# Mutating a minibinder against a four-helix bundle protein from Chloroflexota

The site on this target, a four-helix bundle protein from Chloroflexota, poses a problem of mixed chemistry. A helical strip of alanine, valine, leucine and methionine lies among acidic and basic side chains. A binder has to cover the nonpolar strip while accommodating charges that are costly to take out of water.

The target, possibly one domain of a larger protein, is: MDEQTFKARTRKLAVAIVKQMDKLPNSRAADVIARQVIRSGTSIGANYRAACRAKSTPDMINKMKIVEEESDETAYWLEILVEADIVPQEQVKVIYKETNEILAMTVASIKTLRNRKS

The starting minibinder, of 87 residues, is: DKKREIRSMLKLLKYAAEALEAGDKDEFFFYIKFLKEIGMDNEDIKKIFKEFIKELEEVGVDDFEALKKAFKKFKKKLKKVLKKLQQ

Folding the sequences together gives this model.
Amino acid sequence: MDEQTFKARTRKLAVAIVKQMDKLPNSRAADVIARQVIRSGTSIGANYRAACRAKSTPDMINKMKIVEEESDETAYWLEILVEADIVPQEQVKVIYKETNEILAMTVASIKTLRNRKS
Amino acid sequence: DKKREIRSMLKLLKYAAEALEAGDKDEFFFYIKFLKEIGMDNEDIKKIFKEFIKELEEVGVDDFEALKKAFKKFKKKLKKVLKKLQQ
């Protein structure tokens, strides 16, 4: 996994999430979920940058686990937006796909880091 | 965790199918690469990948219909194993 590519993709995703959540309808449910997905979605890249500064492999694995958790949570909230009929699937399809790709790359990276350790 | 790995593989499998249907080989093989990286520590999944790669070597990746046919068999087998592991 290329650090510069992953940094760029997580930053682009964060921006796309913020912009997309600003387009949600004005309702109590939309506002609550938007807050959650903005927090988790922008935390993906922030925690990846922390992982890049890790002092050891175990430290990097722990930071990457946070990236994994935030990516998974972000995907979950996007699913809820669609399942609750707050937005049509097409409106979030691109950021949902990117979120799941980032999640998959994070999972693969953690497995690789653990194999080096063992 | 293992549940998250399985869910991620199911998503990648769906995206691989969509990429192949759209004729995007580069995107398709991107998903196959990560499916392999996540799944190769499971012996049943490893066997399924070995069979798929062997079939691709025999038919070549330039024939879209042959690729679709090979992937359909791969997808069916992999999805079955993933669903069993998810339980």

All structures and binding effects described here are computed, and none has been measured. The binder meets the target with its first two helices and the loop after them. Each variant is built on, and compared with, the best design so far, called the reference.

## F34D

F34, on binder helix 2, rests against target M105 and A108. With aspartate there, predicted affinity is far lower, and no reliable bound arrangement emerges. The likely cause is that a broad hydrophobic ring gives way to a short carboxylate, which covers little of this patch and finds no polar partner in it.

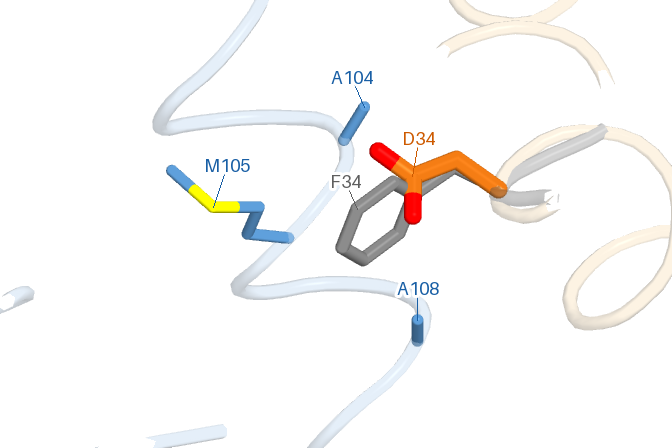
F34D, overlaid on the reference pose, near target A104, M105 and A108, with the old side chain gray, the new one orange and target residues blue. Each close-up shows one of several predicted models, with close polar atoms joined by dashes; the text counts only contacts that most of the models share.

## R4A + Y15M

Both mutations fall on binder helix 1. R4 forms salt bridges with target E68 and D72 and leans on L103, while Y15 lies against target K97 and N100, hydrogen bonding to the latter. The pair is predicted to destabilize the complex, and its placement is too uncertain to read contacts from. Lost packing or lost polar bonds could be responsible, at either position.

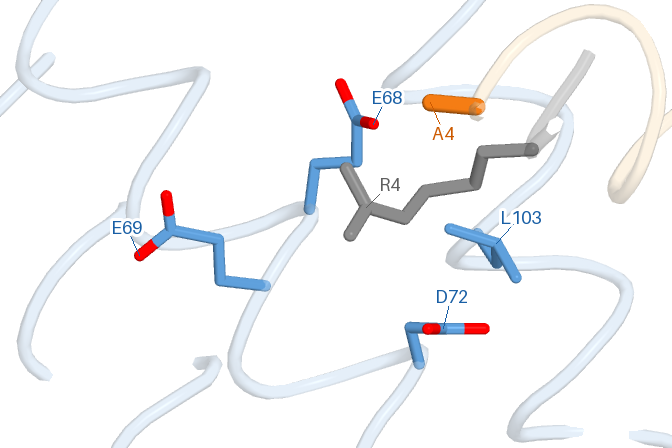
R4A beside target E68, E69, D72 and L103.

## D41N

D41, in the loop after binder helix 2, pairs with target K111. Predicted binding is much weaker with asparagine, and the binder has no well-defined position. Since the amide keeps nearly the same shape, the negative charge is probably what matters.

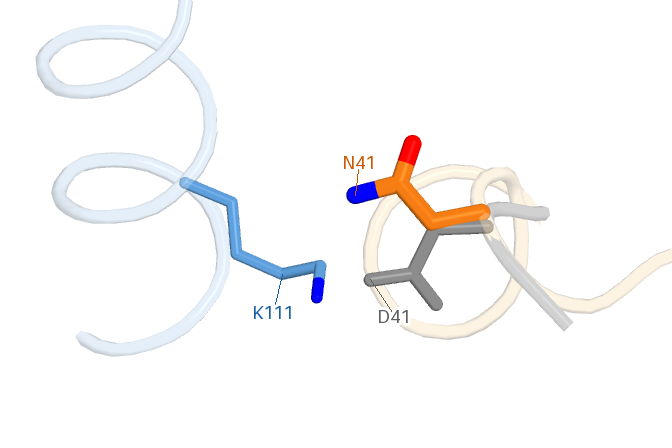
D41N beside target K111.

## L12A

L12, on binder helix 1, sits against target A104. Trimming it to alanine makes predicted affinity decrease sharply and leaves the docking uncertain. A target alanine offers only a methyl group, so the binder presumably has to supply the bulk that closes the gap.

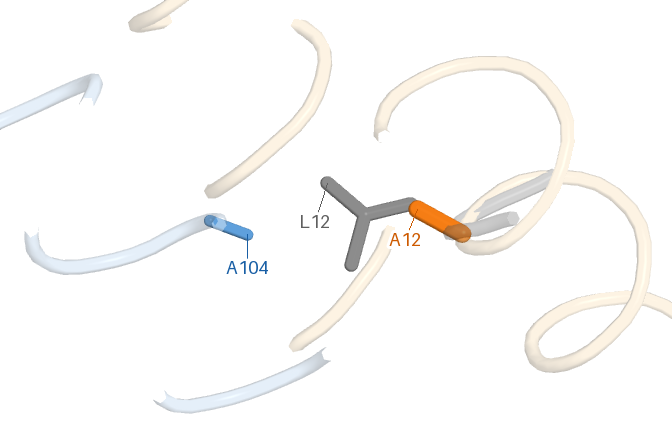
L12A, overlaid on the reference pose, near target A104.

## R4T

This time binder R4 changes alone, giving up its salt bridges to target E68 and D72. Predicted affinity is essentially unchanged. Threonine still touches target E68 and L103, which suggests that the exposed ion pairs contribute little net benefit. The reference remains the starting design.

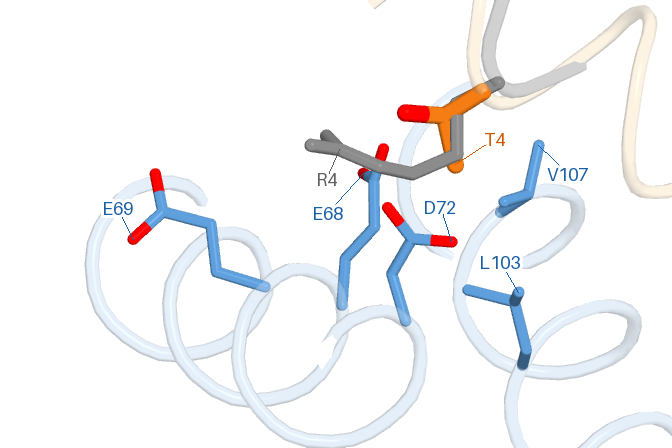
R4T among target E68, E69, D72, L103 and V107.

## E5P + F30Y

E5, on binder helix 1, lies along target V107 and K111 and forms a salt bridge with the lysine. F30, on binder helix 2, only grazes target R9, E101 and M105. The variant scores far below the reference, with no dependable model of the interface. Proline removes a charge and can distort a helix, while tyrosine adds a hydroxyl that needs a partner, but their effects cannot be separated here.

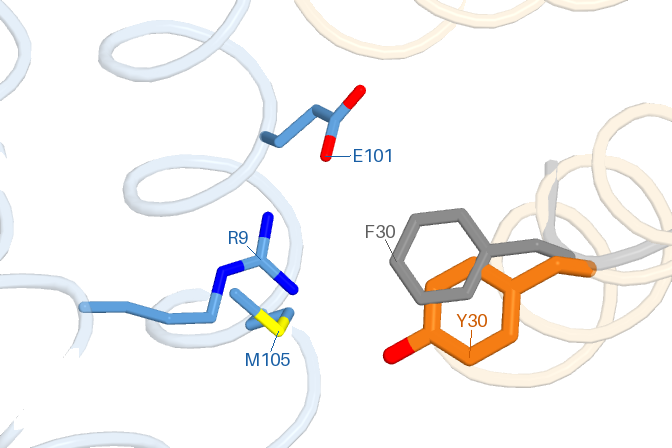
F30Y, overlaid on the reference pose, near target R9, E101 and M105.

## E5V

Binder E5, the neighbor of target V107 and K111, now becomes valine with no accompanying mutation. Predicted affinity is much lower, and again no convincing docking is found. Valine and proline both remove the carboxylate, so with D41N this points to a need for negative charge near target K111. Valine's poor fit to helices may add to the cost.

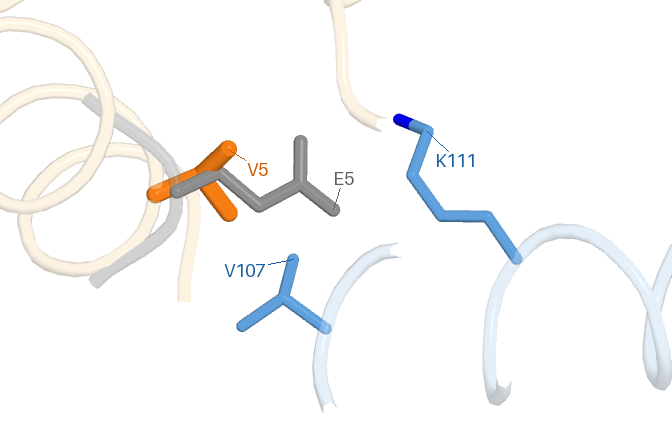
E5V, overlaid on the reference pose, near target V107 and K111.

## R4F

Phenylalanine replaces binder R4, with its reach to target E68, D72 and L103. The mutation is predicted to stabilize the complex, and this variant becomes the reference.

The ring lies against target E68 and D72. Elsewhere, binder R7 gains a salt bridge to target E79, and binder Y15 comes to rest on target E101. Given that threonine was neutral, losing the arginine is unlikely to explain the gain. More plausibly, a large flat side chain covers this surface better, including the methylene groups of the acids.

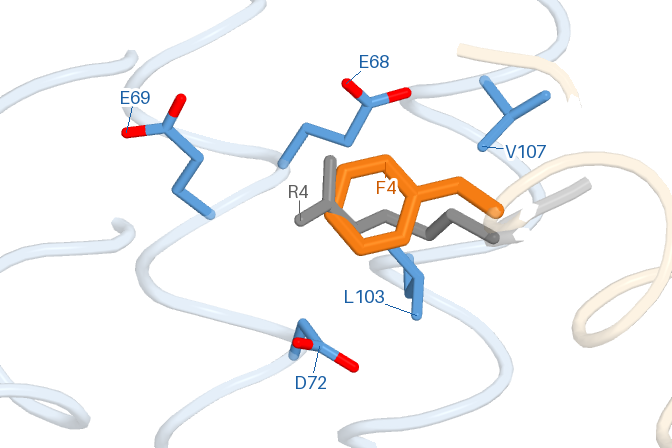
R4F among target E68, E69, D72, L103 and V107.

## Y31L + E37K

Both positions are on binder helix 2. In the reference, Y31 contacts and hydrogen bonds to target E101, and E37 only brushes target A108 and K111. Predicted affinity increases, and both mutations are carried forward.

L31 keeps the contact with target E101 without the hydrogen bond, and K37 lays its chain on target A108. Binder F30 settles onto target M105, while the salt bridges from binder R7 to target E79 and from binder E27 to target K97 disappear. Closer nonpolar packing along helix 2 may outweigh the lost polar bonds, though neither mutation can be credited individually.

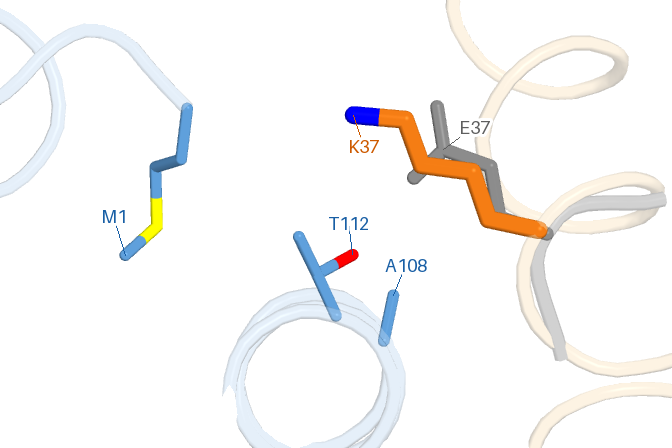
E37K near target M1, A108 and T112.

## M40E

M40, on binder helix 2, makes no persistent contact with the target. Predicted binding is stronger with glutamate, which joins the reference.

E40 lies against target K111 and hydrogen bonds to target N115. Binder K37 now reaches target T112, and binder E5 stops packing against K111 while keeping its salt bridge. The gain probably comes from extending the interface with a polar group, whose charge also suits the nearby lysine.

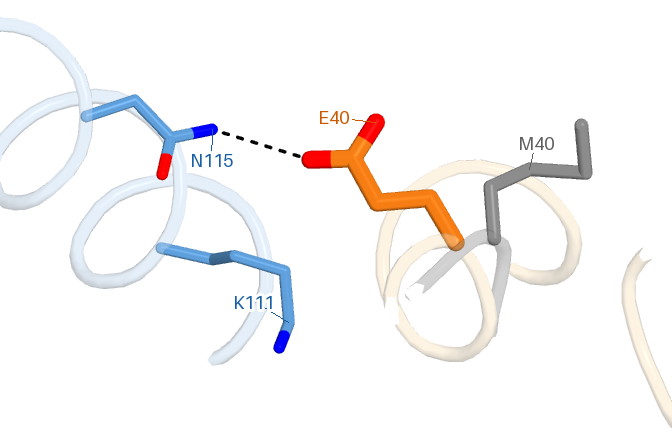
M40E beside target K111 and N115.

## K11R

K11, on binder helix 1, hydrogen bonds to target Y96 and lies across target N100. Although arginine preserves the charge, predicted affinity decreases steeply.

R11 forms a salt bridge with target E79 and a hydrogen bond with N100, but loses the bond to Y96. These contacts do not readily explain so large a drop. Perhaps the broad guanidinium fits less well than lysine's compact tip.

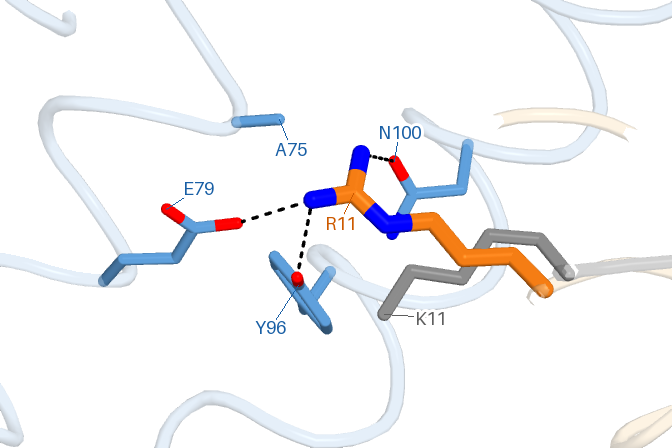
K11R among target A75, E79, Y96 and N100.

## Y15F

Binder Y15 now spans target K97, N100 and E101 and hydrogen bonds to N100. Removing its hydroxyl is predicted to destabilize the complex severely.

The ring stays on K97 and N100, but the hydrogen bond and the E101 contact are gone. Salt bridges appear from binder K11 to target E79 and from binder E27 to target K97, evidently without compensating. This polar patch seems to need a hydrogen-bonding group on whatever covers it.

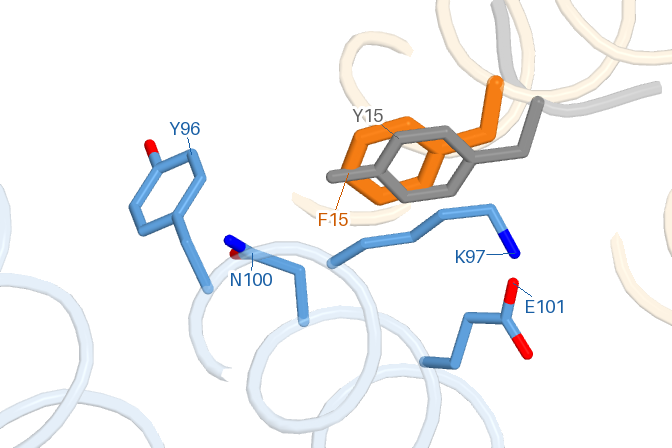
Y15F among target Y96, K97, N100 and E101.

## Y15N

Asparagine takes the place of the same binder tyrosine over target K97, N100 and E101. The variant scores below the reference, though by less than Y15F.

N15 touches K97 and E101 and hydrogen bonds to E101, but loses N100. Binder E18 also pairs with target K97. Keeping a polar group may soften the loss, but tyrosine appears best because it combines that chemistry with reach and surface area.

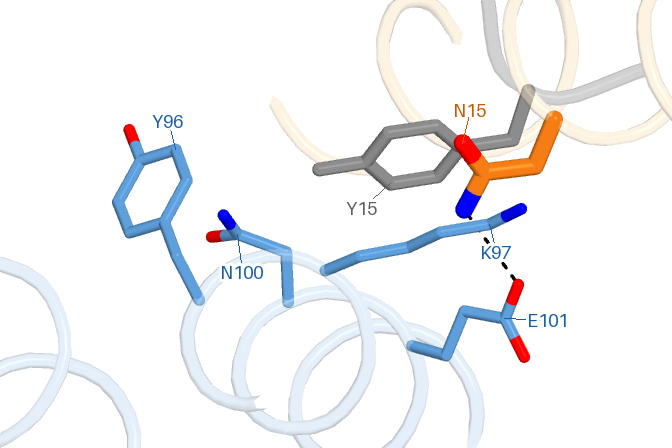
Y15N among target Y96, K97, N100 and E101.

## A66G

A66, on binder helix 4, has no lasting contact with the target. Predicted affinity stays about the same, and the mutation is not kept. Glycine makes no contact either, and any loosening of the helix does not show in the result.

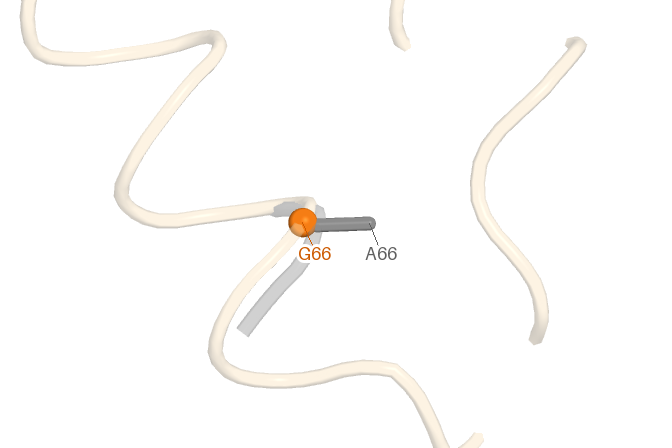
A66G, with no target residue near enough to draw.

## E27R

E27, on binder helix 2, sits close to the like charge of target E101. Reversing its charge leaves predicted binding much as it was, so the reference stands.

R27 forms a salt bridge with E101, and binder E18 gains one with target K97. However, the arginine also approaches the positive charges of target R9 and K97, so it probably trades one repulsion for another.

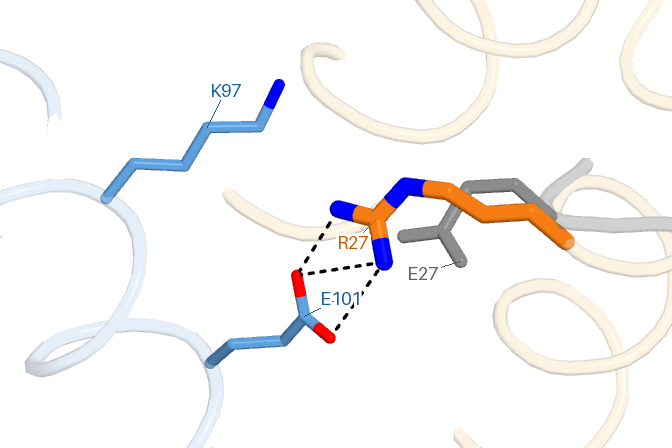
E27R beside target K97 and E101.

## A22E

A22, on binder helix 1, does not engage the target. With glutamate, the variant scores level with the reference and is not retained. The new side chain also finds no target partner, which likely explains why its charge matters so little.

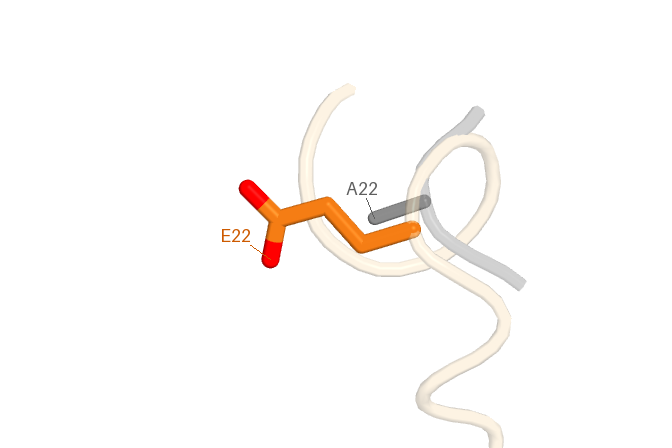
A22E, with no target residue near enough to draw.

## L31M

Binder L31 rests against target E101. Predicted affinity is lower with methionine, so leucine stays. M31 touches the same residue, and the contacts offer no explanation. The more flexible chain may simply cost more to hold in place.

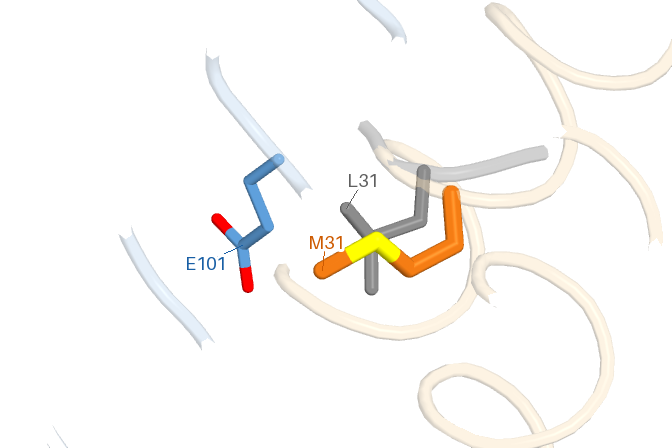
L31M beside target E101.

## The resulting design

The best design is R4F + Y31L + E37K + M40E. Its predicted affinity is far higher than that of the starting binder, and its interface is modelled with confidence.

Its sequence is: DKKFEIRSMLKLLKYAAEALEAGDKDEFFFLIKFLKKIGEDNEDIKKIFKEFIKELEEVGVDDFEALKKAFKKFKKKLKKVLKKLQQ

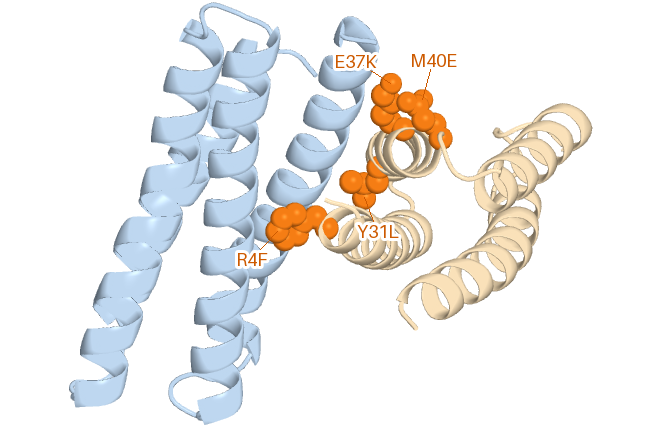
The final complex, with the target pale blue, the binder pale orange and the side chains that differ from the start as orange spheres.

## What this target wants from a binder

The predictions favor substantial hydrophobic side chains over target A104, M105, V107 and A108. Binder L12 and F34 supply them, with F30 and I38 alongside, although those two were never mutated on their own. Shrinking L12 or putting an acid at position 34 is heavily penalized.

Around target K111, the predictions favor acids. Binder E5 and D41 form the salt bridges and should keep their charge, while E40 extends the contact to target N115. The polar patch from target Y96 to E101 is more particular about shape. It prefers lysine at binder position 11 and tyrosine at 15, and even the conservative swaps to arginine and phenylalanine cause large predicted losses.

Elsewhere, packing seems to count for more than ion pairs. Phenylalanine at binder position 4 is preferred to arginine, despite facing target E68 and D72. Leucine at 31 and lysine at 37 are favored as a pair, and methionine is a poorer choice at 31. Little is predicted to come from adding a salt bridge amid mixed charges, as at binder position 27, or from the mutations at 22 and 66, which stay out of the target's reach.